User: The target is a YwqH-like family protein from Halobacillus.

Target sequence: MLIDLLSYYNRLQAQKQEELQRLREAERTLDGYREEFASQQKNCLRPELAPGTWAGQLTDEFENIRINGILTQYRSIDYKQFSNVLNIINNKINTLQLDLSFYEQRINSVRYEIANPDRQ

Starting binder sequence: SEDEEKKEKLLKRLEKVYKEKKKELEKKVEKGEVSEFELIALDILYNFLKEPADSFSADDLEELIDAFDESF

The predicted pose of the binder on its target:
Amino acid sequence: MLIDLLSYYNRLQAQKQEELQRLREAERTLDGYREEFASQQKNCLRPELAPGTWAGQLTDEFENIRINGILTQYRSIDYKQFSNVLNIINNKINTLQLDLSFYEQRINSVRYEIANPDRQ
Amino acid sequence: SEDEEKKEKLLKRLEKVYKEKKKELEKKVEKGEVSEFELIALDILYNFLKEPADSFSADDLEELIDAFDESF
């Protein structure tokens, strides 16, 4: 019956909305951890010796090598480990949004048929 | 529930993978083969996957654990 079908789609819609809320909360949590990780990397980039002395000139070139190495490792890890997990979460969010759009269309169609039974 | 039993098994798998990867990474860090930042990322992602298990279906959790295993 159309009433039973409407109830079915309403339950599915509510379930998908709850799942979407949970995944968005997980996404925000993981983004917060990525910001903390970036803050730890920023602390490692601080200079350790005074620039501009002759020992400081040798240390400056050593610091450039260290800084570039740290940035390369950070970007590789951020891209490889964090981005892969976030991409999976984002793909799930996108799928849920498509499901919700489909259920909204179905609900509207069933409501129209209930309101207009003579058009069968 | 069957979903909760699957999640319990997946969390045990996650802990096993974490312990194995941590041991391997610690050795590689001592040899200078990988950055200590990789250990930090391992810990962060493990705690993320372990704590909000209620945020994921069992199938989603399995996919995320597979990605975790493959990333390290």

Reply: All structures and binding effects discussed here are predicted by computation, not measured in a laboratory.

User: What does the binder mutation I40Y do?

Reply: Predicted binding is essentially unchanged. On the binder's second helix, I40 rests against the target's F37. Tyrosine keeps that contact and also reaches the target's Q40, to no evident benefit, so I40 stays.

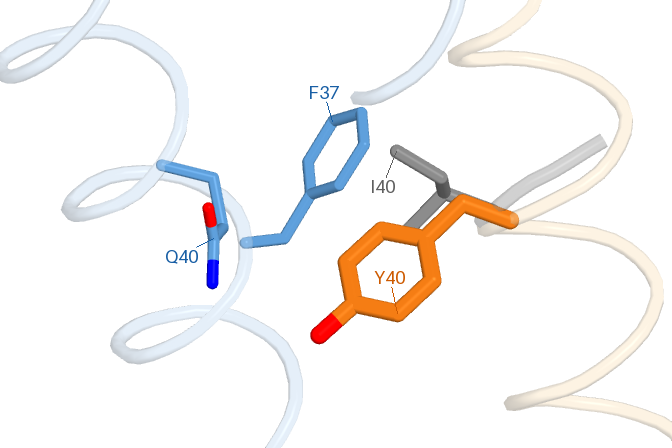
I40Y beside the target's F37 and Q40, with the old side chain gray, the new one orange and target residues blue. Here and below, any dashes link polar atoms that lie close in one sampled model; some don't hold up in repeat predictions, and the text doesn't count them.

User: What about E63D, on the third helix?

Reply: This candidate is predicted to bind about as well as the start. The shorter aspartate keeps the salt bridge to the target's K92 but leaves its I88, while the binder's F56 loses the target's I89. Either acid seems to serve, and E63 remains.

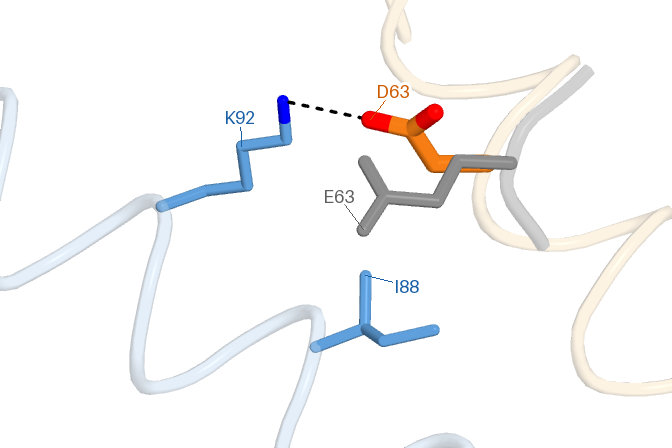
E63D with the target's I88 and K92.

User: How does F37S fare in the binder's second helix?

Reply: The modelled interface improves greatly, making this the best design so far. The phenylalanine lies against the target's F37, Q41, C44 and I70. Serine still touches the target's F37 and hydrogen-bonds to its Q41.

Other contacts shift too. Binder L45 gains target L30, binder S35 leaves target Q73, and binder S71 trades a backbone hydrogen bond to target Q81 for a bond to N84. Removing the bulky ring may let the binder settle differently.

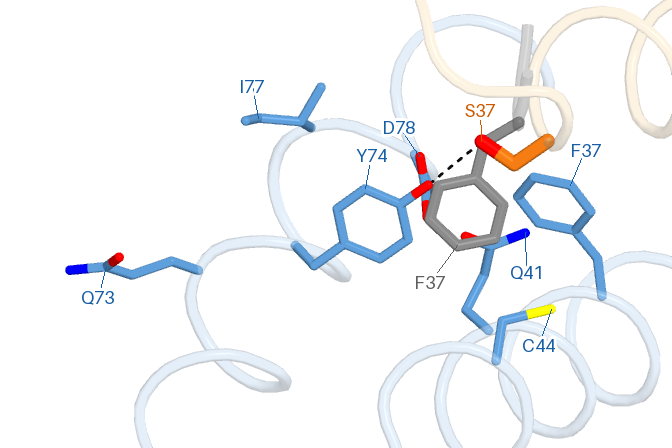
F37S among target residues including F37, Q41 and C44.

User: With S37 in place, what happens with L45N?

Reply: It is predicted to bind far more weakly, and is dropped. L45, on the second helix, sits among the target's L30, Q81, F82 and V85. With asparagine, no reliable binding arrangement emerges, probably because a polar amide suits this mostly hydrophobic patch poorly.

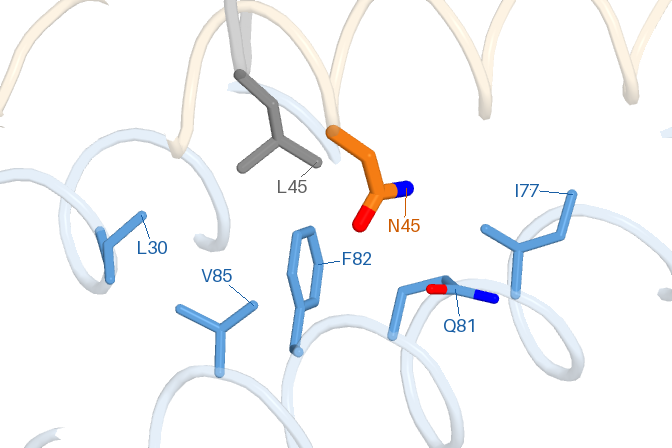
L45N with target residues including L30, Q81, F82 and V85.

User: And F56Y, in the loop after that helix?

Reply: Predicted binding is sharply reduced, so F56 stays. Its ring meets the target's L23, A26 and I89, whereas tyrosine loses I89. Binder S37 also loses target F37 and Q41, and binder L45 loses target L30. The added hydroxyl may fit these nonpolar surroundings badly enough to displace the binder.

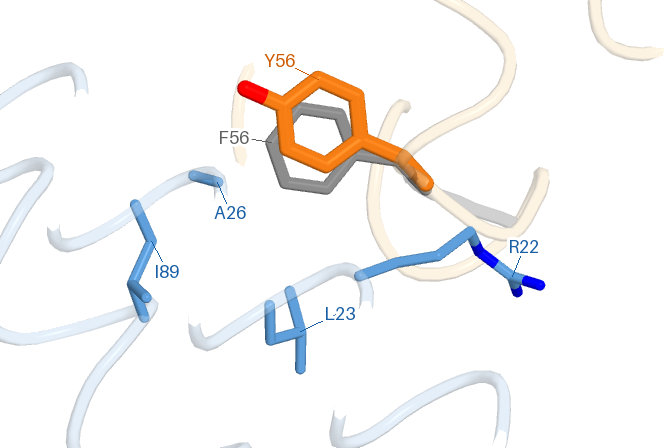
F56Y with the target's R22, L23, A26 and I89.

User: What follows from E38T, on the second helix?

Reply: The candidate is predicted to bind worse and is set aside. E38 hydrogen-bonds to the target's Q81, while threonine, probably too short for that, only grazes its I77. Binder S71 regains its backbone bond to Q81, but binder S37 loses its bond to target Q41, and binder A41 leaves target F37.

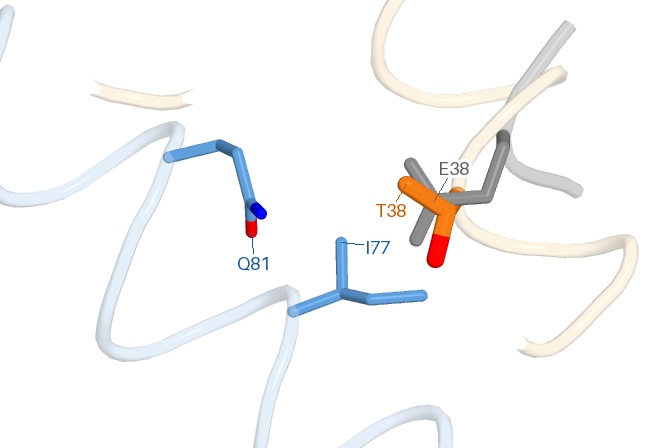
E38T with the target's I77 and Q81.

User: How about F48Y, further along that helix?

Reply: The modelled interface deteriorates, and F48 is kept. Phenylalanine spans the target's A26, T29, L30, Y33 and I89. Tyrosine holds on to T29, L30 and Y33 and hydrogen-bonds to the backbone of A26, but loses I89. The new bond apparently does not repay the lost hydrophobic contact.

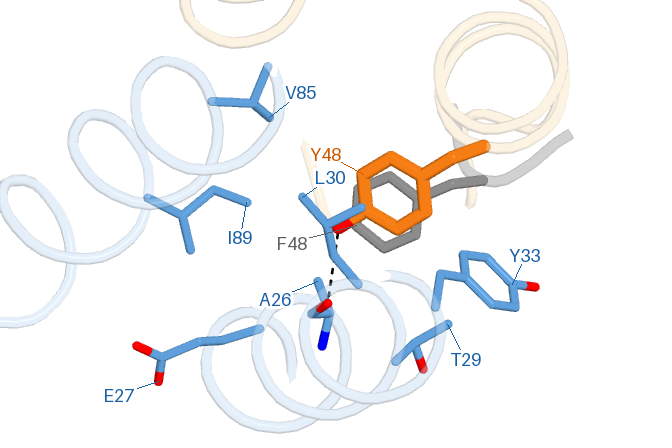
F48Y with target residues including A26, T29, L30, Y33 and I89.

User: What does F72S do at the binder's C-terminus?

Reply: It is predicted to bind much worse, so it is not adopted. F72 leans on the target's Q81, and the serine variant has no dependable modelled placement. That contact alone hardly explains so large an effect; the ring might also support the binder's own fold.

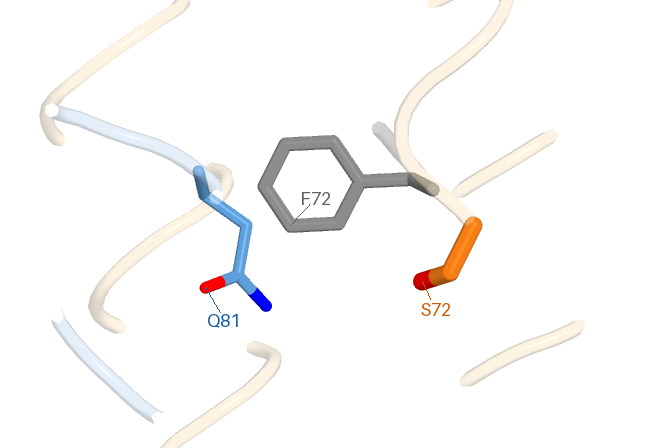
F72S laid onto the earlier design's pose, beside the target's Q81.

User: What is the effect of F48K?

Reply: Predicted binding falls steeply, and F48 stays. Lysine touches only the target's T29 and L30, giving up A26, Y33 and I89. Elsewhere, binder I44 leaves target F37, and hydrogen bonds vanish between binder S37 and target Q41 and between binder D54's backbone and target R22. A flexible, charged chain is probably a poor substitute for a broad nonpolar ring.

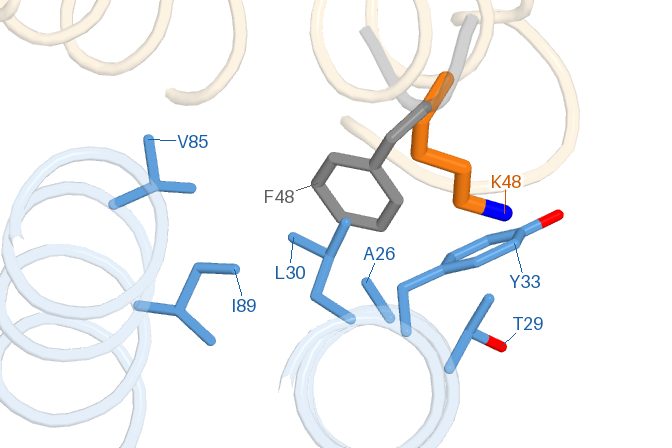
F48K with target residues including A26, T29, L30, Y33 and I89.

User: And S71Q, at the end of the third helix?

Reply: This one is predicted to bind more weakly and is discarded. Like serine, glutamine touches the target's Q81 and hydrogen-bonds to its N84, and it adds packing against N84. These contacts do not explain the decline.

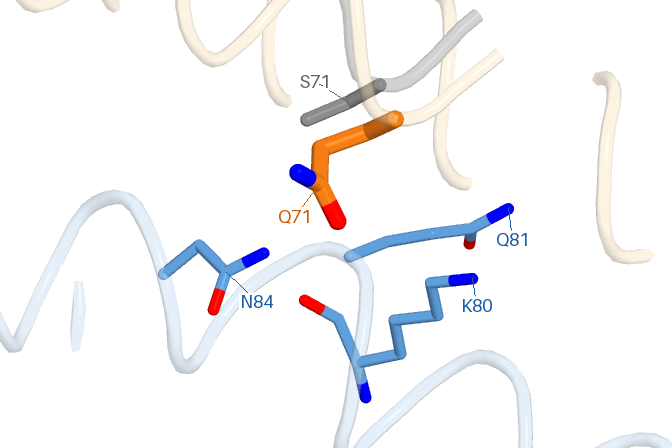
S71Q with the target's K80, Q81 and N84.

User: What comes of P52Q, late in the second helix?

Reply: Predicted binding is improved, and this becomes the best design so far. Proline makes no consistent target contact. Glutamine just brushes the target's A26 and T29, while binder D54's backbone bond to target R22 is lost. The contacts explain little, but proline lacks the backbone NH used in helical hydrogen bonding, so replacing it may steady the helix.

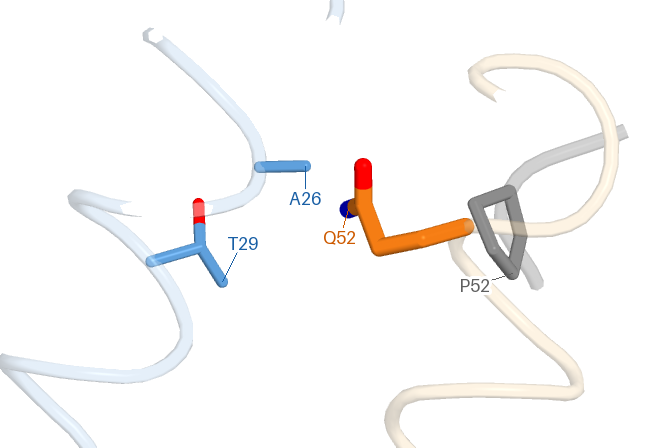
P52Q with the target's A26 and T29.

User: With Q52 carried forward, how does F48L do?

Reply: The modelled interface deteriorates badly, so F48 remains. Leucine reaches the target's T29 and L30 but not A26, Y33 or I89, and binder A41 loses target F82. Hydrophobicity alone seems insufficient. Tyrosine costs less than leucine or lysine, which suggests that an aromatic ring's size and shape matter here.

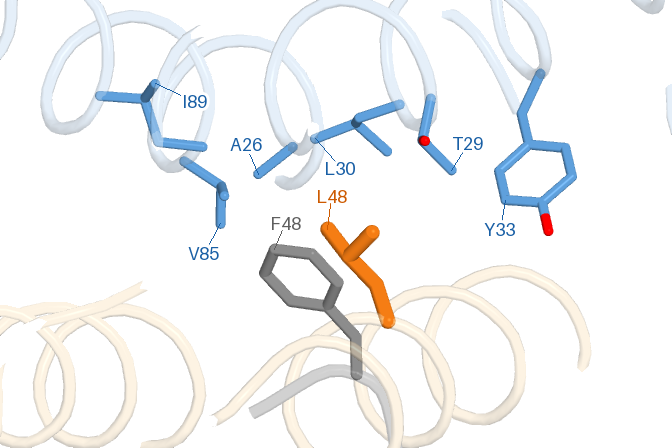
F48L with target residues including A26, T29, L30, Y33 and I89.

User: What about A41K, on the second helix?

Reply: It is predicted to bind more tightly and is now the best design so far. Alanine touches the target's F37 and F82. Lysine keeps both, lies along the target's Q81, and hydrogen-bonds to Q81 and the backbone of D78. Its hydrocarbon stem probably suits the aromatic rings while its amino tip reaches polar partners.

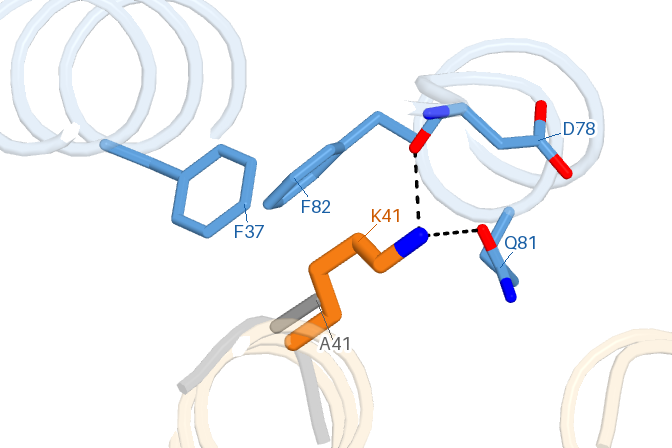
A41K with the target's F37, D78, Q81 and F82.

User: On top of K41, what does L64Y do in the third helix?

Reply: Predicted binding is reduced, and L64 is retained. Leucine contacts the target's V85 and I88, whereas tyrosine meets I88 and I89. Binder L45 also loses V85, and binder F56 loses I89, suggesting that the larger ring disturbs its neighbors' fit.

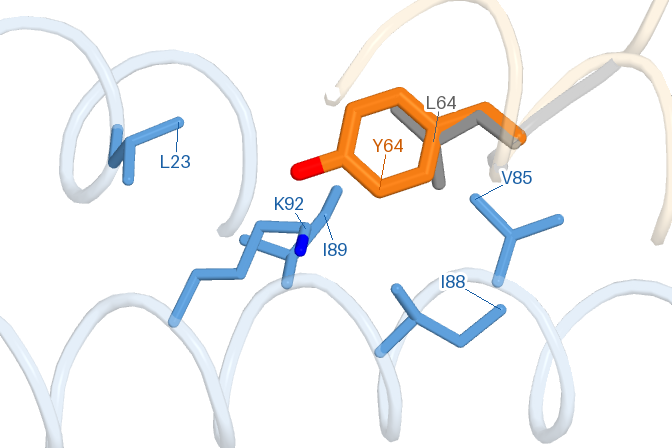
L64Y with target residues including V85, I88 and I89.

User: How does L45K turn out?

Reply: This candidate is predicted to bind far worse and is not kept. Leucine nestles against the target's L30, Q81, F82 and V85, but with lysine the binder has no trustworthy modelled position. Together with the asparagine result, this suggests the patch disfavors polar groups, charged or neutral.

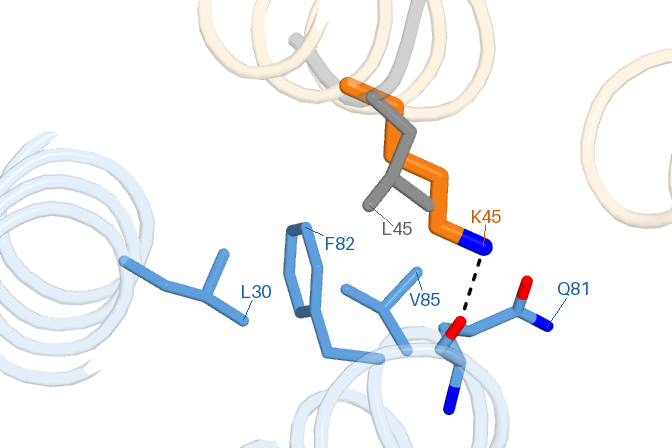
L45K with the target's L30, Q81, F82 and V85.

User: And A67N, on the third helix?

Reply: Predicted binding stays about level, so A67 remains. Alanine skims the target's I88, and asparagine makes fuller contact. However, binder L45 loses target L30 and V85, and binder L64 loses V85, which may offset any gain.

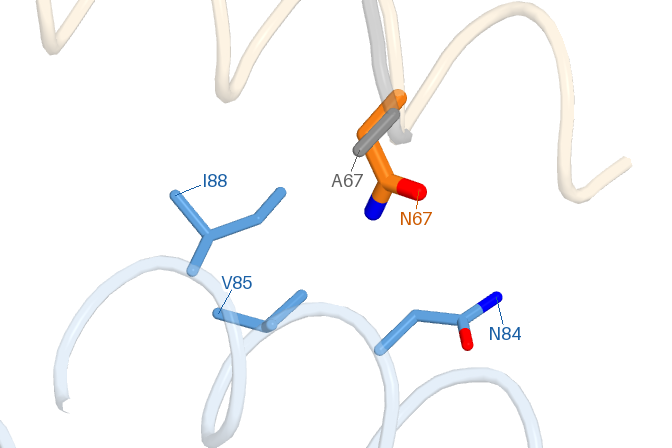
A67N with the target's N84, V85 and I88.

User: Which design is best overall, and what does this target want from a binder?

Reply: The best design carries F37S, A41K and P52Q, and is predicted to bind far better than the start, with a confidently modelled interface.

Final binder sequence: SEDEEKKEKLLKRLEKVYKEKKKELEKKVEKGEVSESELIKLDILYNFLKEQADSFSADDLEELIDAFDESF

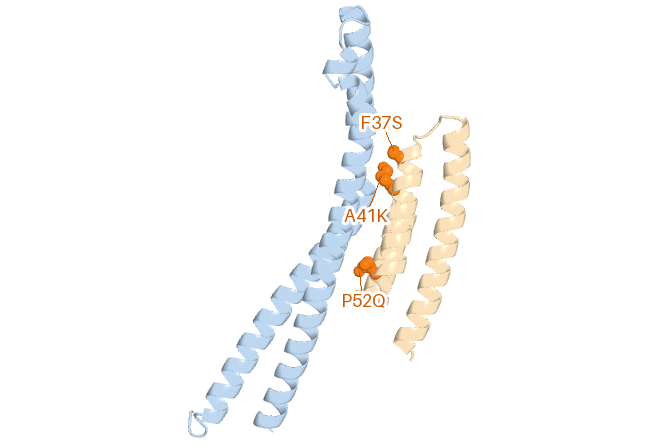
The final complex, with the target pale blue, the binder pale orange and the mutated side chains as orange spheres.

The predictions favor a hydrophobic center of binder residues I44, L45, F48, F56 and L64, covering the target's L23, A26, L30, Y33, F37, F82, V85 and I89. Among the residues tried, leucine does best at binder positions 45 and 64, and phenylalanine at 48, 56 and 72.

Around that center, they favor a small serine at binder position 37, although its hydrogen bond to target Q41 is absent from the final model. They also favor E38 and K41 long enough to bond with target Q81, serine at 71 beside target N84, and glutamine over proline at 52. The binder's D60 and E63 pair with target K92. Aspartate is tolerated at binder position 63, as are tyrosine at 40 and asparagine at 67.

The changes to avoid, by these predictions, are polar side chains at binder position 45, loss of the ring at 48 or 72, and tyrosine at 48, 56 or 64.